The binder covers a mostly helical surface of its target, a SiaC family regulatory phosphoprotein from Marinoscillum sp., where acidic, basic and hydrophobic side chains lie close together. All structures and outcomes here come from a computational model, so they are plausible predictions that no experiment has checked.

Target sequence: MTTFTTSAPVTPTSAPAEKLILRYVADADMIAAKGRSTGLEVLPAYSQLIEKASKHFEHSNKLNCYFHFSVINASTTKLLFNLFSMLTKETRKGNQVTIYWVVEQDDEDLIDVGLDFKNALNLDFRITIK

Starting antibody Fv: VH: QVQLQESGPGLVAPSQSLSITCTVSGFSLTNYAVNWVRQPPGKGLEWLGMIRRRGRTNYNSALKSRLSISKDNSKSQVFLKMNSLHTDDTARYYCARLDLYPLDYWGQGTTLTVSS VL: DIVLTQSPASLSASVGETVTITCRASGNEDIEVAWYQQKQGKSPQLLVYYTDYLEDGVPSRFSGSGSGTQYSLKINSLQPDDFGSYYCQHADSSPTTFGGGTKLEIK

Structure prediction before any mutation:
Amino acid sequence: MTTFTTSAPVTPTSAPAEKLILRYVADADMIAAKGRSTGLEVLPAYSQLIEKASKHFEHSNKLNCYFHFSVINASTTKLLFNLFSMLTKETRKGNQVTIYWVVEQDDEDLIDVGLDFKNALNLDFRITIK
Amino acid sequence: QVQLQESGPGLVAPSQSLSITCTVSGFSLTNYAVNWVRQPPGKGLEWLGMIRRRGRTNYNSALKSRLSISKDNSKSQVFLKMNSLHTDDTARYYCARLDLYPLDYWGQGTTLTVSS
Amino acid sequence: DIVLTQSPASLSASVGETVTITCRASGNEDIEVAWYQQKQGKSPQLLVYYTDYLEDGVPSRFSGSGSGTQYSLKINSLQPDDFGSYYCQHADSSPTTFGGGTKLEIK
Repeated sequence: MTTFTTSAPVTPTSAPAEKLILRYVADADMIAAKGRSTGLEVLPAYSQLIEKASKHFEHSNKLNCYFHFSVINASTTKLLFNLFSMLTKETRKGNQVTIYWVVEQDDEDLIDVGLDFKNALNLDFRITIK
Repeated sequence: QVQLQESGPGLVAPSQSLSITCTVSGFSLTNYAVNWVRQPPGKGLEWLGMIRRRGRTNYNSALKSRLSISKDNSKSQVFLKMNSLHTDDTARYYCARLDLYPLDYWGQGTTLTVSS
Repeated sequence: DIVLTQSPASLSASVGETVTITCRASGNEDIEVAWYQQKQGKSPQLLVYYTDYLEDGVPSRFSGSGSGTQYSLKINSLQPDDFGSYYCQHADSSPTTFGGGTKLEIK
């Protein structure tokens, strides 16, 4: 039997190509960020994330942060610098913070950004190339 | 005690090639990108290109066909080469360290004059 | 590519005055800007990064601001040491550019 069926729907490239997903899960001691982080509309979500991260240590001594971006811009790196600097201060208080920076093997720009953060900050910063 | 220092030929004839060396100290080229910027006399700053810690390069699109940036990590040196010089390539040439986003340390610059 | 247009091109002001230098970005409304000071005969020096963060050692009378297409460097209580040229810059994943510069002369 030979049938030509269109495969499962291809996820359309949005404008932007993929949405940014930011998650904070207090019970799992977790922050996750994935996708395209550009445009002015993402800035308020980062502000909320930073505030939640700063308050997280009122109730926990551990936070794991996962980042898997497809595209970021200078405004995003500014926000991440802010977040990571605050988290560095938390490690000085004895809290455990681990950063997981996940990048695609052909994304030299995001690999370099991850290495720059790892070099500039005194955090447990783990870079995974997929 | 981060320092960058440029050295170059000073005077070059048109159609020849430029080679400028940036020698760095106080940091490792495996940890920081280095940028090249020039400034014609009495004019503003023009970004030329950069070499990243892992050796990838980016160039000013208007000059890309004439530029080459390379480095030797073990000698702490970054090299700028520019072919097919014109008199309007006369400028002061700077190297500068990139720290995430800004250029936080600059060399003193070296002057290139392109003249017959 | 993003074009940065600085204004004014030159400016004269007295010691103690407050001045503002502007940098306008073409077309891209989501950038960050750095500001550099260049005294005559010297290399540029970083003053401000990420639009409004002061570099260590820069006097607090300098401040940066802006968003979208409009960015500013403000200098309160001008001092004799502040004369020189000022440049804005944006750097993102695309090639970096500088504004055309502003020459500040103190009377």

Numbering runs sequentially along each chain, without an antibody scheme. Binder residues are marked VH or VL. Each variant is compared with the parent, the best design so far.

Q: VH R56 packs on target E108 and salt-bridges D109, while VL Y50 hydrogen-bonds to target T77 and K78 and rests on K78 and F81. Are VH R56Y and VL Y50D together likely to hurt the interaction?

A: Yes, they likely hurt it badly, and the model cannot place the variant reliably. Losing either the charge pair or the aromatic packing could be responsible.

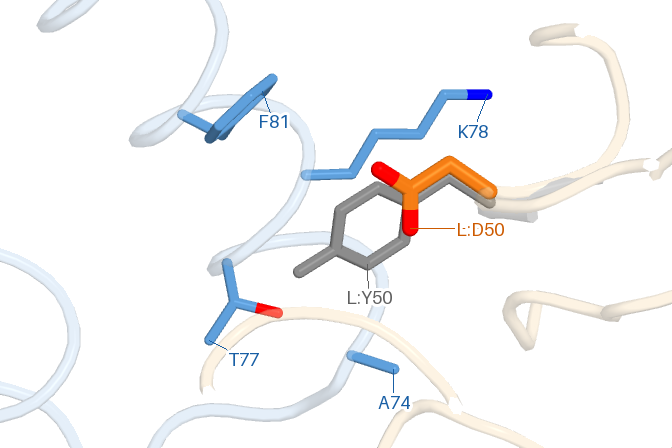
VL Y50D laid onto the parent's pose near target T77, K78 and F81, with the old side chain gray, the new orange and the target's residues blue. The close-ups each come from a single predicted structure, whose polar contacts are dashed; the discussion ignores those that don't recur across predictions.

Q: VH Y32 grazes target N119, VH R52 salt-bridges target D109 and D112, and VH R53 binds target L115 and D116. Does a variant with VH Y32W, R52Y and R53L gain or lose affinity?

A: Neither; predicted affinity is about conserved. VH W32 still grazes target N119, VH Y52 packs on target D112, and VH L53 on target L115. VH R56 gains a salt bridge to target D112, perhaps offsetting those lost.

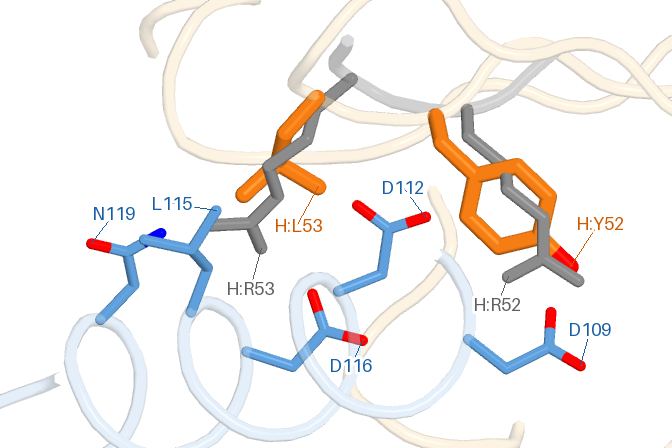
VH R53L and R52Y near target D109, D112, L115 and D116.

Q: VH L100, in CDR-H3, packs on target F81, D116 and F117. Would you expect VH L100A to help the binder engage?

A: No, it should hinder engagement severely, and no dependable pose emerges. Alanine is probably too short to fill the space against the two target phenylalanines.

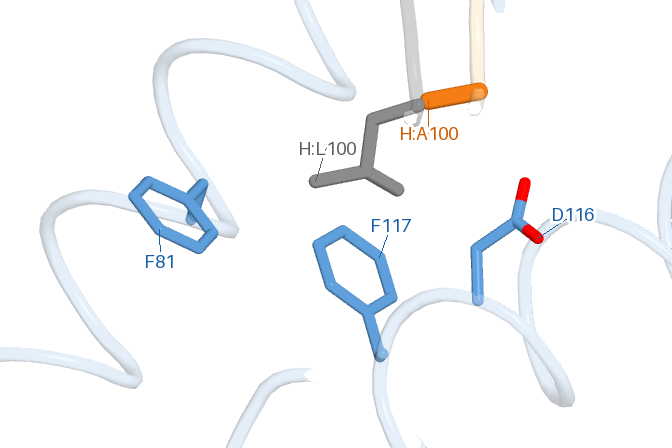
VH L100A near target F81, D116 and F117.

Q: VL D30, in CDR-L1, touches target L40 and hydrogen-bonds to N73 and S75. Is the VL D30Y variant a stronger binder?

A: No, it is predicted to be about equivalent. The tyrosine keeps the contact with target L40 but drops both hydrogen bonds, suggesting that they are dispensable.

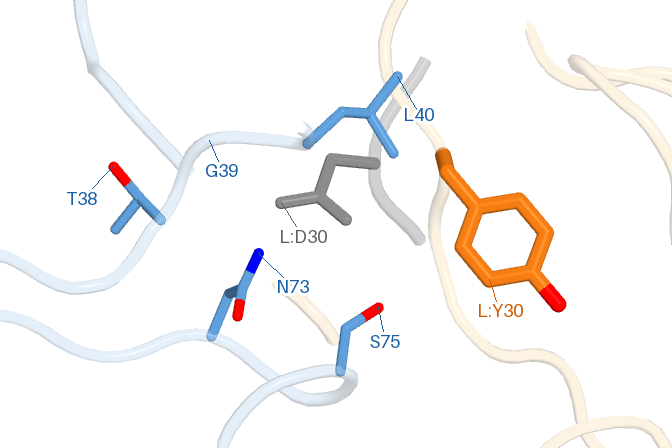
VL D30Y near target L40, N73 and S75.

Q: VL D92, in CDR-L3, only brushes target A74. Is VL D92Y likely to hurt the interaction?

A: No, the interaction probably stays about the same. The ring packs on target A74, but VH R54 loses its salt bridge to target E108, and the two effects may cancel.

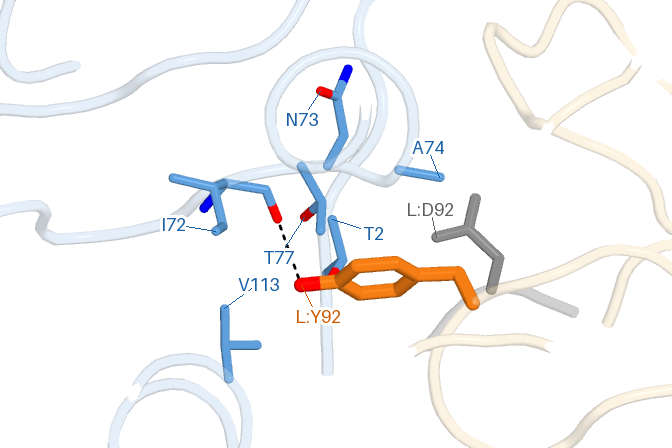
VL D92Y near target I72, N73 and A74.

Q: VL E32 hydrogen-bonds to target S75 and salt-bridges K78. VL Y50 and Y53 both pack on target K78 and F81, hydrogen-bonding to T77 and N82 respectively. Explain whether combining VL E32D, Y50D and Y53F gains or loses affinity.

A: Predicted affinity falls sharply, and the pose becomes uncertain. The swaps shorten an acid, remove a ring and delete a hydroxyl, all around target K78. Both variants carrying VL Y50D fare badly, though neither isolates it.

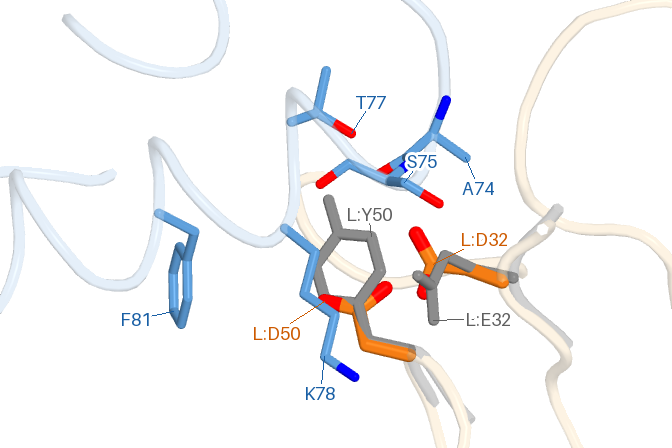
VL Y50D and E32D laid onto the parent's pose near target S75, K78 and F81.

Q: In CDR-L2, VL D52 salt-bridges target K78, and VL Y53 contacts target K78, F81 and N82. Would you expect VL D52P with Y53H to help?

A: No, the pair should greatly hinder engagement, and the model finds no convincing arrangement. Proline removes the charge and may distort the loop, while histidine offers a smaller ring; either could matter.

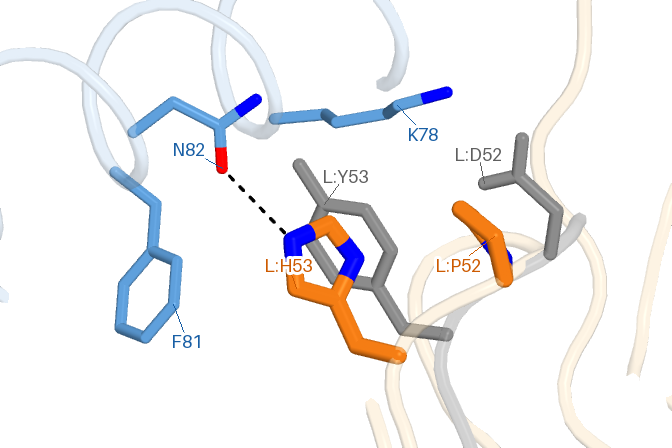
VL Y53H and D52P near target K78, F81 and N82.

Q: VL Y50 lies against target K78 and F81 and hydrogen-bonds to T77. Does VL Y50P alone make a stronger binder?

A: No, it is predicted to be much weaker, with no reliable placement. Like aspartate, proline lacks the ring and hydroxyl that seem to anchor this loop, and it may also strain the backbone.

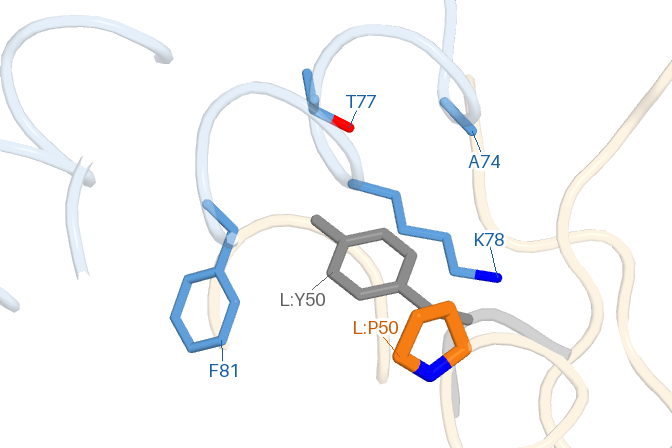
VL Y50P laid onto the parent's pose near target T77, K78 and F81.

Q: VH R53 contacts target L115 and salt-bridges D116, VH Y101 has no steady partner, and VL S93 skims target D109. Are VH R53K, VH Y101F and VL S93F likely to hurt the interaction?

A: No, they should help, and this variant becomes the parent. VH K53 keeps the salt bridge, VH F101 packs on target A74 and T77, and VL F93 meets target I72, N73, D109 and V113. Added hydrophobic packing is a plausible cause, though no single swap can be credited.

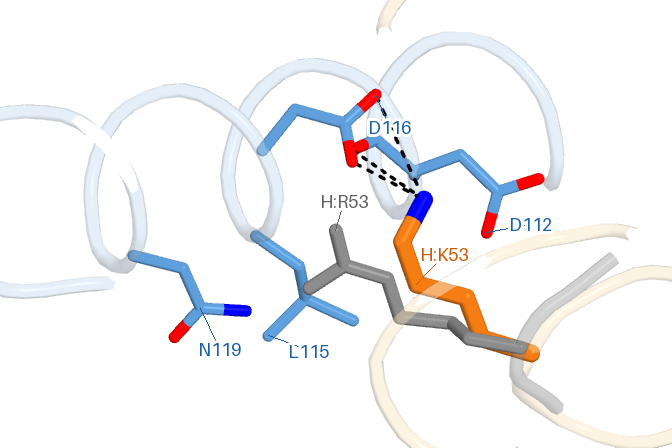
VH R53K near target D112, L115 and D116.

Q: In this parent, VH L100 packs on target T77 and D116, and VL D52 still pairs with target K78. Does VH L100I with VL D52G gain or lose affinity?

A: It loses predicted affinity. VH I100 packs on target D116 and F117, while VL G52 makes no lasting contact. The missing salt bridge or isoleucine's different branching could explain the decline.

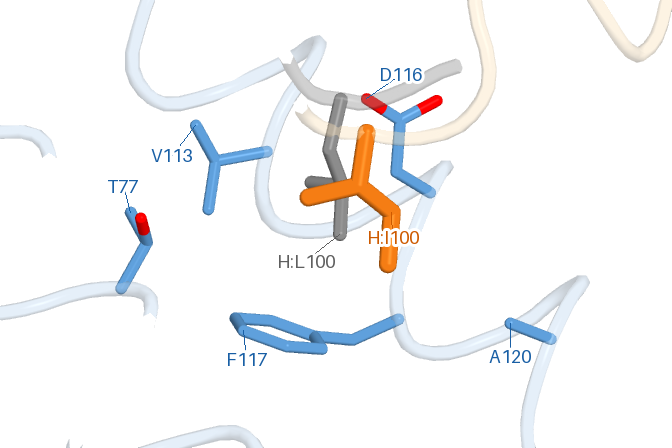
VH L100I near target T77, D116 and F117.

Q: VH N31 lightly touches target D116 and N119, and VH F101 packs on target A74 and T77. Would you expect VH N31H with F101M to help?

A: No, modelled engagement seems largely unaffected, so the parent stays. The histidine remains peripheral and the methionine has no steady contact. VL Y50 regains a hydrogen bond to target T77, which may compensate.

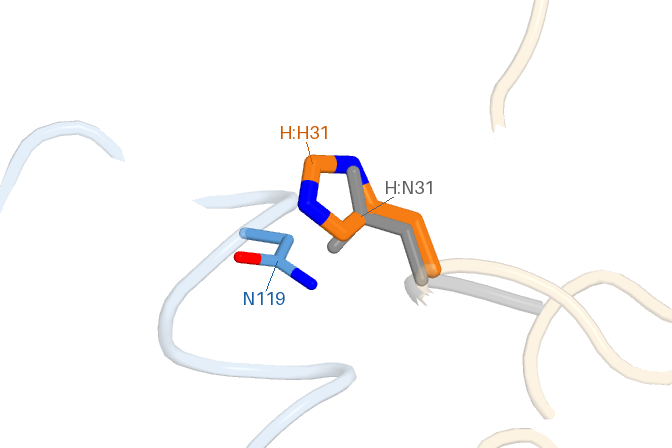
VH N31H near target N119.

Q: VH D99 has no stable target contact, while VL D30 touches target L40 and hydrogen-bonds to S75. Is the variant with VH D99L and VL D30K a stronger binder?

A: Yes, it is predicted to be stronger and becomes the parent. VH L99 packs on target D116, VL K30 reaches target L40 and L43, and VH L100 gains a backbone hydrogen bond to target D116. Removing an acid near that aspartate may ease repulsion, though either swap could drive the gain.

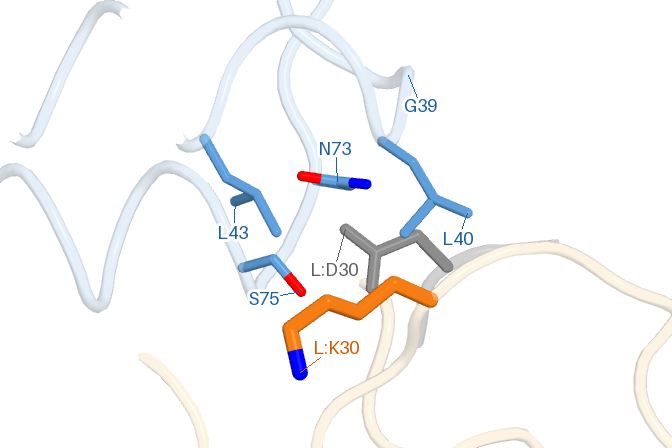
VL D30K near target L40, L43 and S75.

Q: VH L100 now packs on target F81, D116 and F117, with that backbone hydrogen bond. Is VH L100Y likely to hurt the interaction?

A: Yes, it likely does. Tyrosine keeps those contacts and adds target A120, but VH L99 loses its packing on target D116. The larger ring may crowd the site, so touching more residues need not mean fitting better.

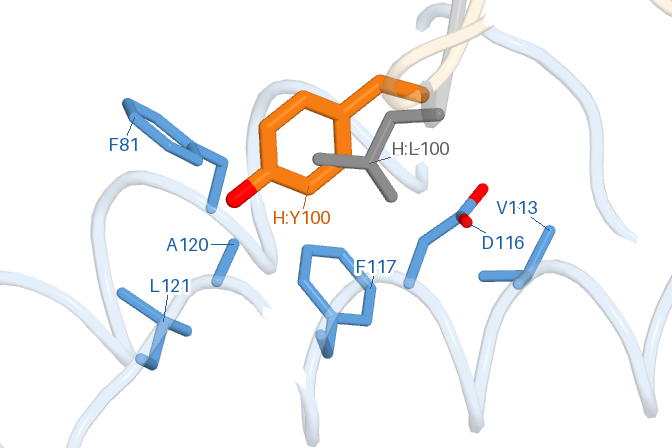
VH L100Y near target F81, D116, F117 and A120.

Q: VH P102, in CDR-H3, has no steady contact with the target. Explain whether VH P102R gains or loses affinity.

A: It gains predicted affinity and is carried forward. The arginine has no steady contact either, but VH R54 gains contacts with target Q105 and E108, and VH F101 with target T77. The effect looks indirect, perhaps through loop shape or added positive charge facing an acidic surface.

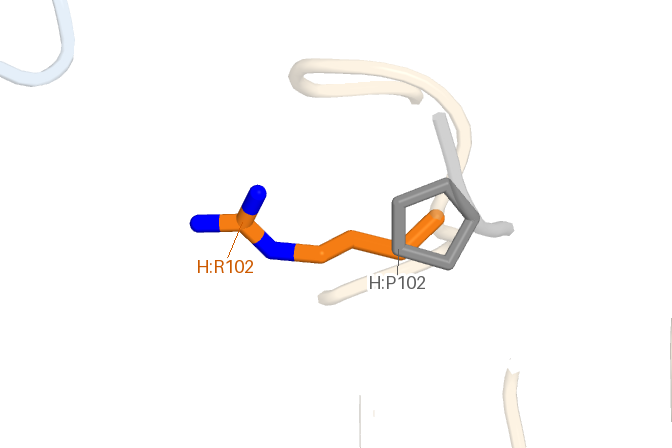
VH P102R, with no target residue close enough to be drawn.

Q: VH L100 sits against target F81, D116 and F117, and VL F93 against target I72, N73, D109 and V113. Would you expect VH L100V with VL F93K to help?

A: No, they should hinder engagement. Valine holds on to target D116 but misses both phenylalanines, and lysine finds no steady partner. Lost hydrophobic packing at either site could account for this.

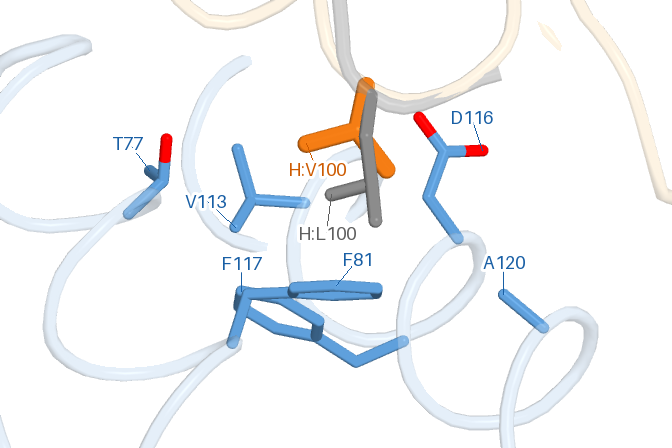
VH L100V near target F81, D116 and F117.

Q: VH L99 packs on target D116 and A120. Is the VH L99F variant a stronger binder?

A: No, it is modelled as roughly equivalent. The ring additionally reaches target N119, but VH N31 and Y32 lose their contacts there, apparently an even trade.

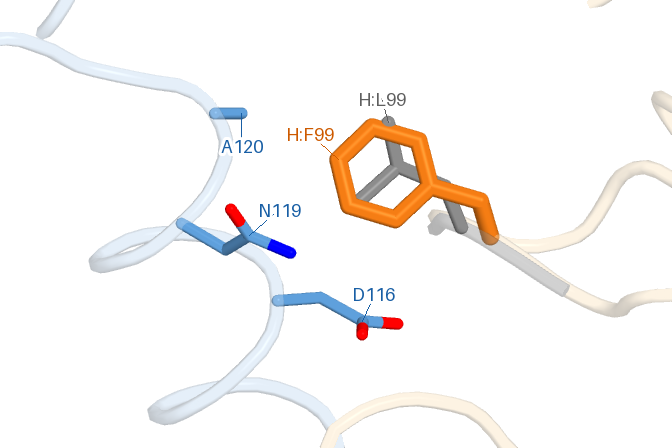
VH L99F near target D116, N119 and A120.

Q: VH R54 salt-bridges target E108, packs on I111 and hydrogen-bonds to the Q105 backbone. Is VH R54F likely to hurt the interaction?

A: No, it probably stays about the same, and the parent is kept. Phenylalanine packs on target I111 and L115, which may make up for the lost polar bonds.

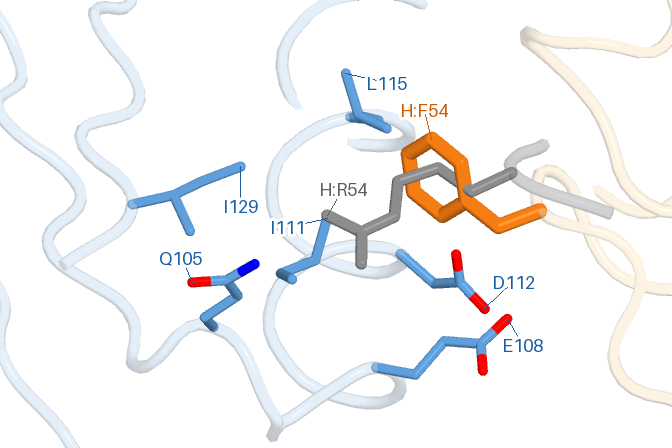
VH R54F near target E108, I111 and L115.

The best design overall carries VH R53K, D99L, Y101F and P102R with VL D30K and S93F. It is predicted to bind far better than the start, with a confidently modelled interface.

Final design: VH: QVQLQESGPGLVAPSQSLSITCTVSGFSLTNYAVNWVRQPPGKGLEWLGMIRKRGRTNYNSALKSRLSISKDNSKSQVFLKMNSLHTDDTARYYCARLLLFRLDYWGQGTTLTVSS VL: DIVLTQSPASLSASVGETVTITCRASGNEKIEVAWYQQKQGKSPQLLVYYTDYLEDGVPSRFSGSGSGTQYSLKINSLQPDDFGSYYCQHADFSPTTFGGGTKLEIK

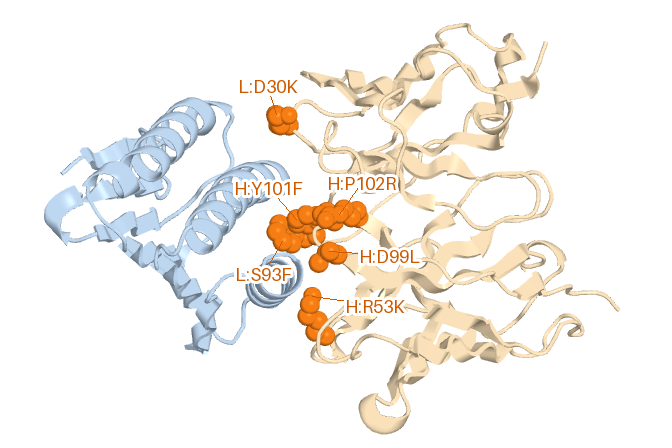
The whole final complex, with the target pale blue, the binder pale orange and the side chains that differ from the start as orange spheres.

The predictions favor a hydrophobic core ringed by complementary charges. Against target F81 and F117, they favor leucine at VH 100: alanine and tyrosine each do worse, as do the combinations containing isoleucine or valine. Around target K78 and F81, they favor tyrosine at VL 50, supported by VL Y53 and the acids VL E32 and D52, although those supporting residues were changed only in combination.

The improved designs also place phenylalanine at VL 93, against target I72 and V113, and a hydrophobic side chain at VH 99, beside target D116 and A120. Arginine at VH 102 appears to help indirectly. Basic CDR-H2 residues suit the target's acidic stretch from E108 to D116, but VH 52, 53 and 54 tolerate some uncharged replacements, and VL 30 and 92 also look permissive. The predictions chiefly argue against resizing VH L100, putting proline into CDR-L2, and stripping rings or acids from around target K78.